The target is a protease inhibitor I42 family protein from Chitinophaga: MDTIVKTIKTGSSVPVILPGMGTAGFQWFHSTENGHCIEIKPYDYTQDSIVRDAGTSNDEVFMITGVLPGHARVTFEQRRVWEKDGQIINTQTFDITVTQ

The starting binder is a nanobody, numbered sequentially along its chain: QVQLVETGGGLVQTGGSLRLSCKASGRNFSVDIMGWFRQAPGKERDFVAKINWELGYPTYADSVKGRFTISRDNASNMVYLLMNNLKPEDTAVYYCAALVFLKEPGKPGRLKIYWGQGTQVTVSS

Co-folded model of the target and the binder:
């Protein structure tokens, strides 16, 4: 598992696009270490039919925005929505450095 | 602001192979996904293949799995589609598509889809 490294300026954003399996009941869940320097929100692109035409309708998109200078680690884990002890089938980690 | 240019189309016999290429060029953007769609005469545009840019993860339409391979070169913003064992039903105009993140100075970044002009692939029996 490779950690992806990103550097962003305060006020700037970077998208995270993760391969989806929503029809199979899997979703990506995230957790953050030292998360006060960033904001993570789902990106709502589903209203744009052109985005769906590019074959991204099953993918999950998150927008990470730099809020304060610092370093955060974001871990995304893919597992079934309905299972409290569900198996993690994929993991992707991001190391985010926020600069002035 | 982003342009996509496809190359590599042409005429080929059934069972033959072709390799399509597409380059994304412009300023103030990064690629998030690139892929291929095709449109046969009188039909809607159909998904063929896409590749997640950062992760390198490919996705294929069922009709091309095992015959087509998508790959990318991150440094050059190039995507490739290797089409093997071509059939007459693969005849279509093939369009490159890219989901990019626009990073214009002074504006919030946003995702946008760009399309190429298409390249003709004709598979003769």
């Amino acid at each position: 598992m490779d950690t992806i490294v990103k550097t962003i300026k305060t006020g700037s954003s970077v998208p995270v696009i993760l391969p989806g399996m929503g029809t199979a009941g899997f979703q990506w869940f995230h957790s953050t270490e030292n998360g006060h320097c960033i904001e993570i929100k789902p990106y709502d692109y589903t209203q744009d039919s052109i985005v769906r035409d590019a074959g991204t309708s099953n993918d999950e998109v998150f927008m990470i925005t730099g809020v304060l200078p610092g370093h955060a680690r974001v871990t995304f884990e893919q597992r079934r929505v309905w299972e409290k002890d569900g198996q993690i089938i994929n993991t992707q980690t991001f190391d985010i450095t926020v600069t002035q | 602001q982003v342009q996509l240019v496809e190359t590599g189309g042409g005429l080929v016999q059934t069972g033959g192979s072709l390799r399509l290429s597409c380059k994304a060029s412009g300023r103030n953007f990064s690629v998030d996904i690139m892929g291929w769609f095709r449109q046969a005469p009188g039909k809607e545009r159909d998904f063929v293949a896409k590749i997640n840019w950062e992760l390198g993860y490919p996705t294929y339409a069922d009709s091309v799995k095992g015959r087509f391979t998508i790959s990318r070169d991150n440094a050059s913003n190039m995507v490739y589609l290797l089409m093997n064992n071509l059939k007459p039903e693969d005849t279509a105009v093939y369009y490159c598509a890219a989901l990019v993140f626009l990073k214009e100075p002074g504006k919030p970044g946003r995702l946008k889809i760009y399309w190429g002009q298409g390249t003709q692939v004709t598979v003769s029996s």

All structures and binding outcomes here are computed predictions, with no affinity measurements behind them.

## F101L

The binder's F101, in CDR3, rests against target S13, P15 and M63. True or false: F101L would outperform its parent, the best design so far, which here is the starting nanobody?

False; it is predicted to bind far more weakly. No reliable bound structure emerges. Leucine is hydrophobic too, but this patch may need a broad, flat ring.

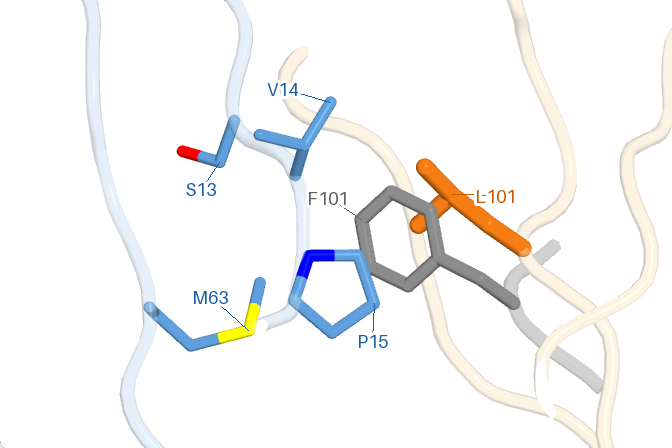
F101L near target S13, P15 and M63, with the old side chain gray, the new one orange and target residues blue. Only one of the repeated predictions is pictured each time, with dashes for its possible hydrogen bonds; the discussion ignores those that don't recur across predictions.

## I33V

In CDR1, I33 touches target I17. Is I33V harmful or helpful?

Harmful, according to the prediction. Valine still reaches I17, but with one carbon fewer it probably fills the space less well.

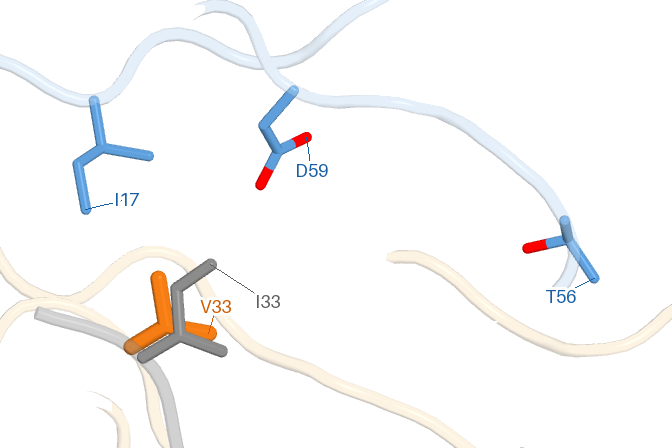
I33V beside target I17, T56 and D59.

## L111Y

L111 of CDR3 lies against target P15 and Y43. Would the L111Y mutant bind more weakly than the parent, or more strongly?

Much more weakly, the modelling suggests. The complex cannot be placed with confidence, so crowding by the larger ring is only a guess.

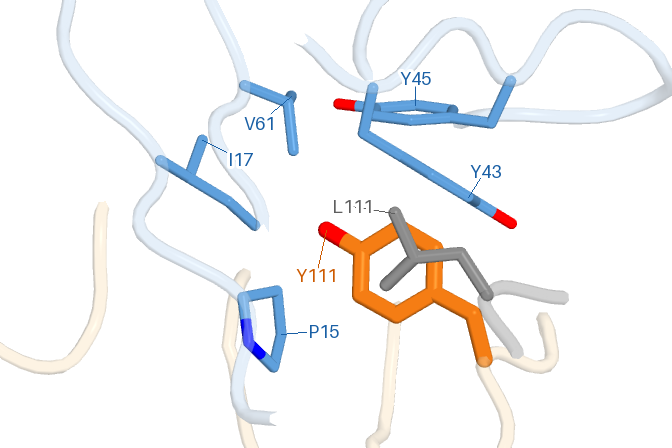
L111Y with target P15, I17 and Y43.

## E54Y

E54, in CDR2, touches target I4 and forms a salt bridge with target K6. If only mutants that improve binding are worth making, does E54Y qualify?

It doesn't; predicted binding falls sharply. Tyrosine contacts target I4 and F94 and hydrogen-bonds to K6, while binder L111 loses target Y43. A neutral hydrogen bond seems a poor replacement for the charge pair.

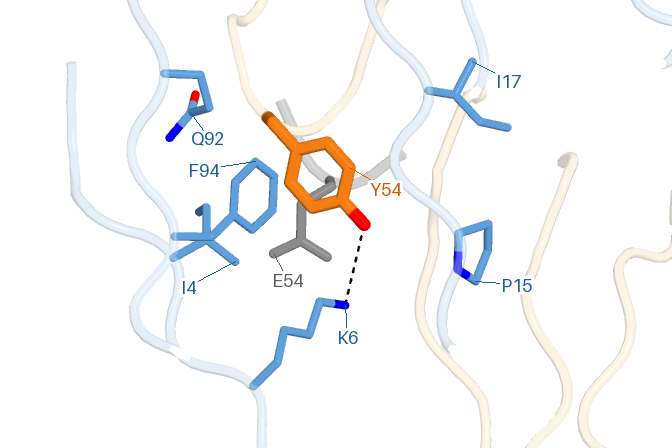
E54Y among target I4, K6 and F94.

## L111S

What is the effect, of L111S, which puts serine where the binder's leucine meets target P15 and Y43?

Negative, and heavily so in the prediction. Again there is no trustworthy docking. With both a large ring and a small polar side chain faring badly, the site appears to suit a medium-sized hydrophobic one.

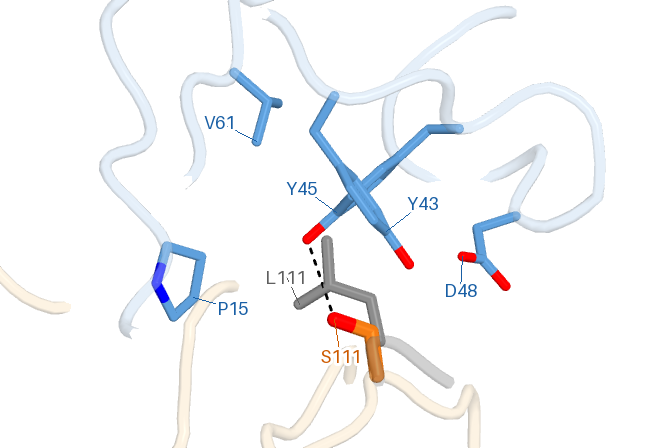
L111S near target P15, Y43 and Y45.

## N52R

N52 in CDR2 hydrogen-bonds to the backbone of target I17. True or false: N52R would bind better than the parent?

False; it is expected to underperform. Arginine trades that bond for contact with target P19 and a salt bridge to target D59, but binder Y57 loses P19. The long side chain may disturb its neighbours more than the new charge pair repays.

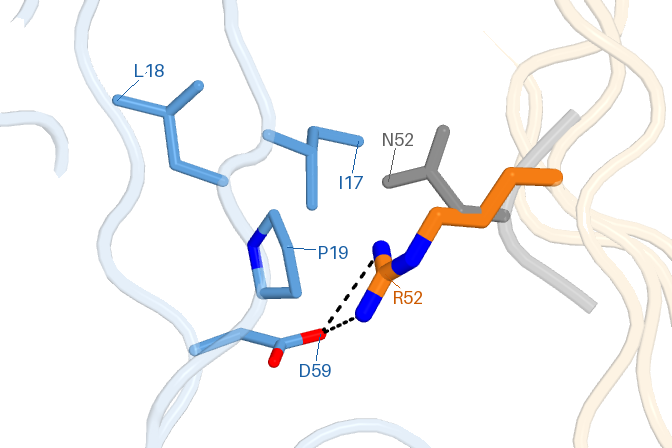
N52R with target I17, P19 and D59.

## F101Y

F101Y adds a hydroxyl to the CDR3 ring that covers target S13, P15 and M63. Does it hurt or help?

It hurts predicted binding, though less than leucine does. Tyrosine keeps all three contacts and adds a hydrogen bond to the S13 backbone, so the contacts don't explain the loss. Stripping water from the hydroxyl may cost more than the bond returns.

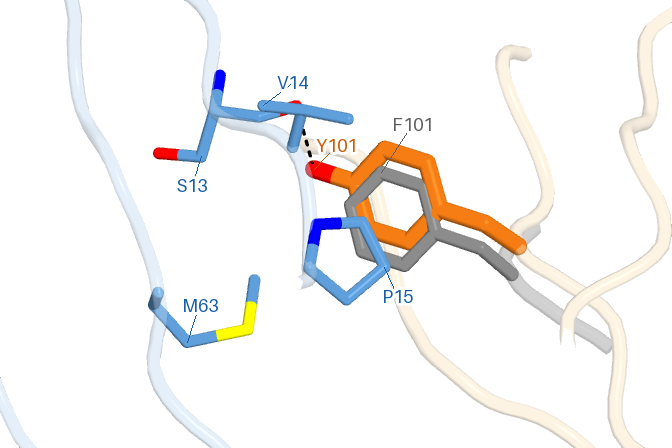
F101Y against target S13, P15 and M63.

## E54D

E54D shortens the CDR2 acid that touches target I4 and pairs with target K6. Is binding weaker or stronger?

Stronger, by prediction, and this mutant becomes the parent. Aspartate keeps both interactions, while binder L99 gains target A54 and binder I113 gains target D53. The shorter, less flexible side chain may hold the salt bridge while letting the nanobody settle closer.

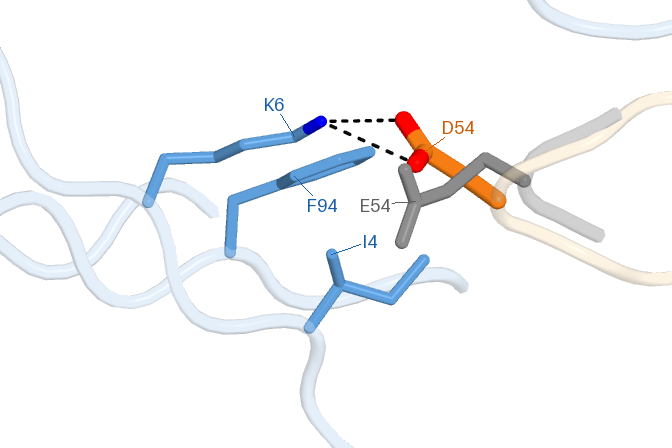
E54D beside target I4 and K6.

## N52Y

N52Y replaces the CDR2 asparagine that bonds to the backbone of target I17. Does it earn a place in a budget reserved for better binders?

It does; computed binding rises, and the new parent carries N52Y/E54D. The ring spans target I17, P19 and D59, and its hydroxyl hydrogen-bonds to D59. This broader coverage apparently outweighs contacts lost by binder I33 and L99.

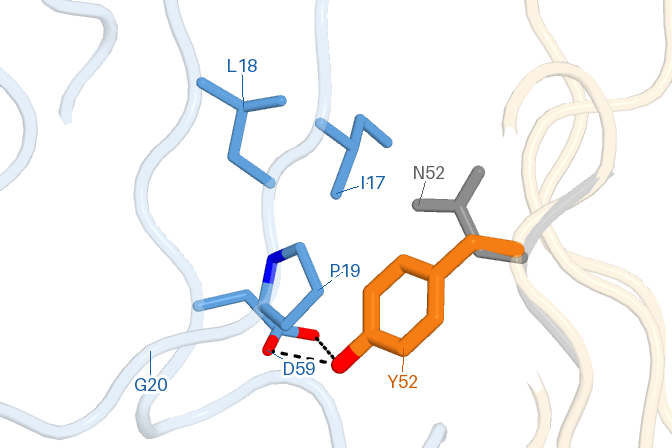
N52Y with target I17, P19 and D59.

## Y52R

The binder's Y52 now covers target I17 and P19 and bonds to D59. What does Y52R do to binding?

Weakens it, with a large predicted drop. Arginine touches I17 and P19 and forms a salt bridge with D59, but the nanobody shifts, and binder L55 loses target L18 and P19. As before, a flexible positive side chain seems to seat CDR2 poorly.

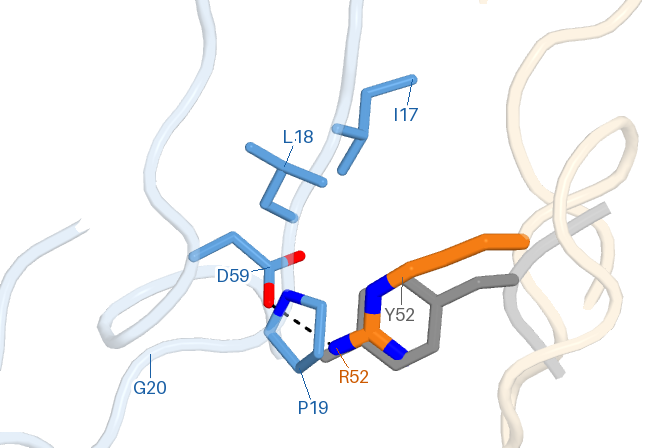
Y52R near target I17, P19 and D59.

## K50Y

K50 of CDR2 forms a salt bridge with target D59 and a hydrogen bond to the backbone of target G55. True or false: K50Y would beat the parent?

False; it falls far behind in the prediction, and no dependable binding geometry is found. Tyrosine cannot supply the positive charge that probably anchors this target loop.

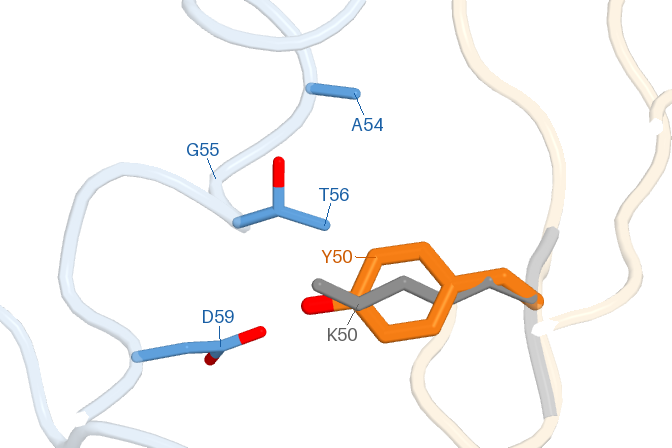
K50Y by target G55, T56 and D59.

## L55E

L55, in CDR2, sits against target L18 and P19. Is L55E helpful or harmful?

Very harmful, as modelled. Glutamate lies by target I4 and Q92 instead, and the binder moves, with its L111 losing target P15 and Y43. A charge is probably unwelcome on the nonpolar L18 and P19 surface.

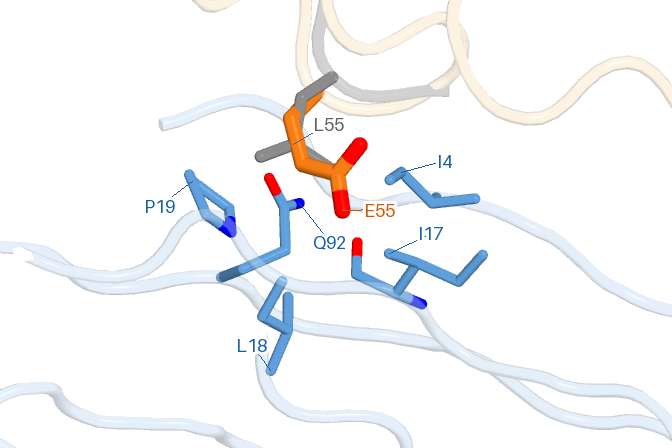
L55E with target I4, L18, P19 and Q92.

## D54Y

The parent's D54 touches target I4 and makes the salt bridge to target K6. Would D54Y bind more weakly or more strongly?

Far more weakly, the calculation indicates. Tyrosine touches both residues and hydrogen-bonds to K6, and binder L55 loses target L18. This echoes E54Y and supports a need for negative charge opposite the lysine.

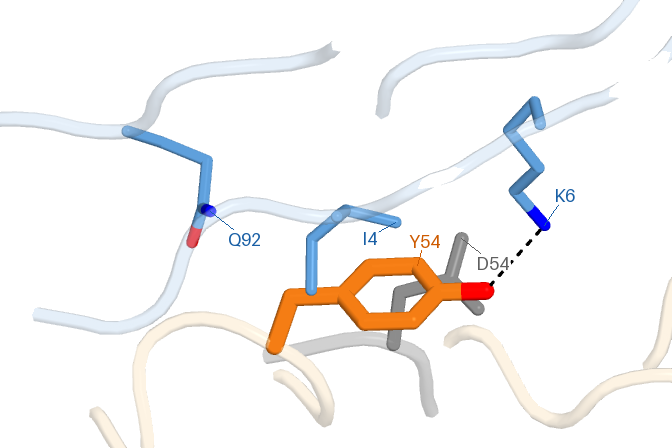
D54Y near target I4 and K6.

## I113D

I113 in CDR3 makes nonpolar contact with target I50 and A54. If only improvements are funded, does I113D qualify?

It qualifies; predicted binding goes up, making N52Y/E54D/I113D the parent. Aspartate hydrogen-bonds to target S49 and to the backbone of target I50 and V51, where a short helix begins. Acids suit the exposed amide groups at the start of a helix, so this probably acts as a cap. Binder I33 and F37 also gain contact with V51, and binder F47 with A54.

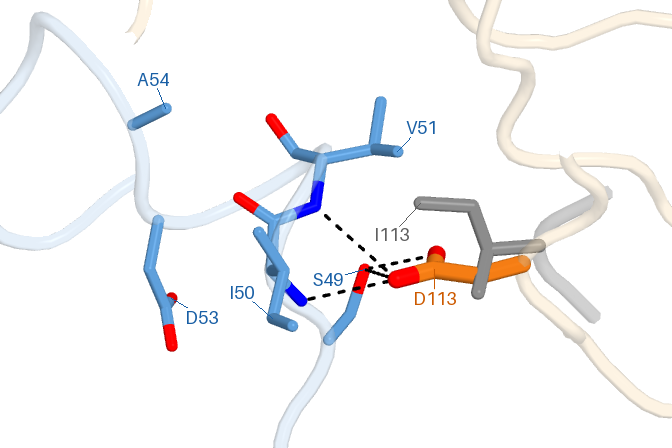
I113D beside target S49, I50 and V51.

## K50L

In this parent, binder K50 hydrogen-bonds to target T56 and the backbone of V51, R52 and A54, besides pairing with D59. How would one word describe the effect of K50L?

Negative, and the predicted loss is large. Leucine merely touches A54, and framework residues F37 and F47 lose some target contacts. Like tyrosine, it lacks the charged amino group that seems to organize this region.

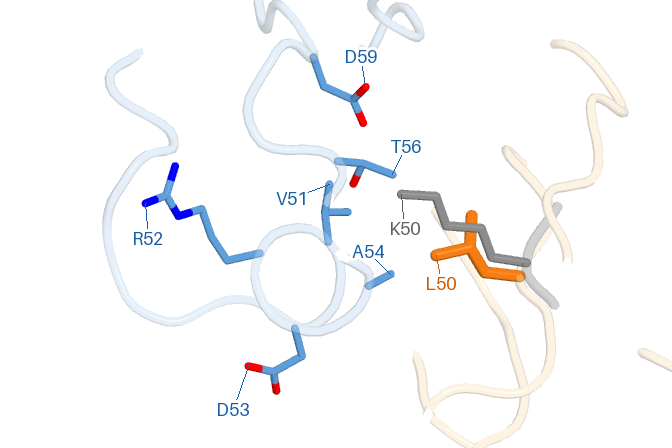
K50L among target V51, R52, A54, T56 and D59.

## Y52F

Binder Y52 lies over target I17 and P19 and now hydrogen-bonds to both T56 and D59. True or false: Y52F would outperform the parent?

False; the two are predicted to roughly tie, so tyrosine stays. Phenylalanine touches all four residues and target L18 without either hydrogen bond. The ring, more than the hydroxyl, thus appears to provide the benefit.

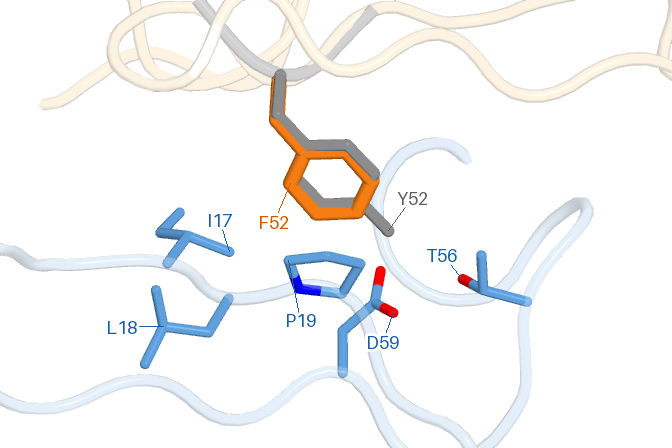
Y52F with target I17, L18, P19, T56 and D59.

## D32W

D32 of CDR1 touches target I17. Is D32W harmful or helpful?

Harmful, the prediction says. Tryptophan reaches target P15, I17 and V61, but binder D54, L55 and L99 lose target I4, P19 and I17, respectively. Its bulk may pry other parts of the interface apart.

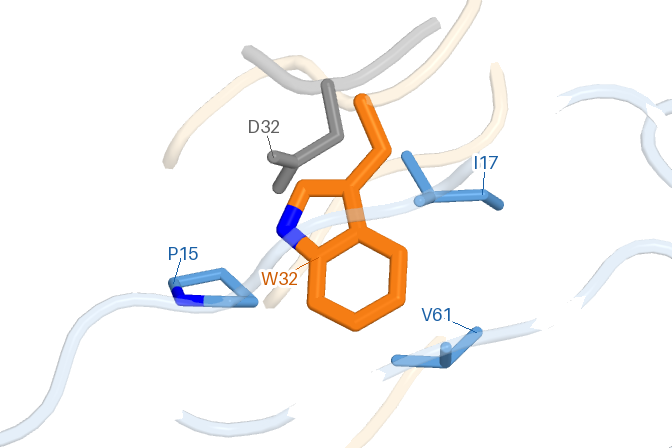
D32W against target P15, I17 and V61.

## The best design and its lessons

The best design overall carries N52Y/E54D/I113D. It has a confidently modelled interface and is predicted to bind far better than the starting nanobody.

Its sequence is: QVQLVETGGGLVQTGGSLRLSCKASGRNFSVDIMGWFRQAPGKERDFVAKIYWDLGYPTYADSVKGRFTISRDNASNMVYLLMNNLKPEDTAVYYCAALVFLKEPGKPGRLKDYWGQGTQVTVSS

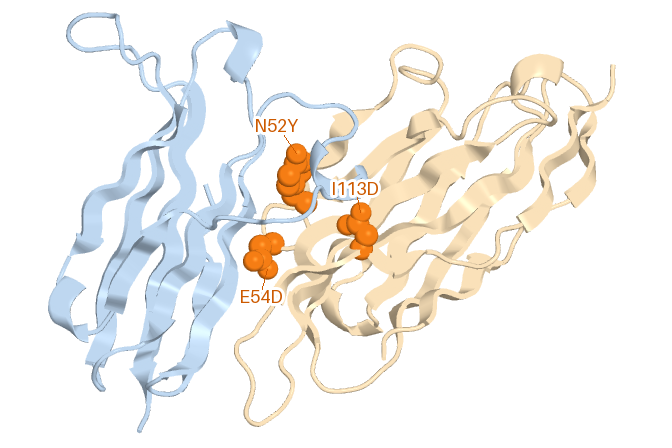
The final complex, with the target pale blue, the binder pale orange and the side chains changed by N52Y/E54D/I113D as orange spheres.

Along the target's largely nonpolar stretch from P15 to P19, the predictions favor well-fitted hydrophobic side chains on the binder: phenylalanine at 101, leucine at 55 and 111, and tyrosine or phenylalanine at 52. At 33, isoleucine is preferred to valine.

They also favor three polar anchors: the binder's K50 facing target D59 and the nearby backbone, an acid at 54 (aspartate over glutamate) facing target K6, and aspartate at 113 where the target's helix begins at I50.

They disfavor removing the charge at binder position 50 or 54, adding one at 52 or 55, shrinking the side chain at 101 or 111, and enlarging it at 32, 101 or 111. An extra hydrogen bond or salt bridge is no guarantee of better predicted binding, particularly when neighbouring contacts are lost.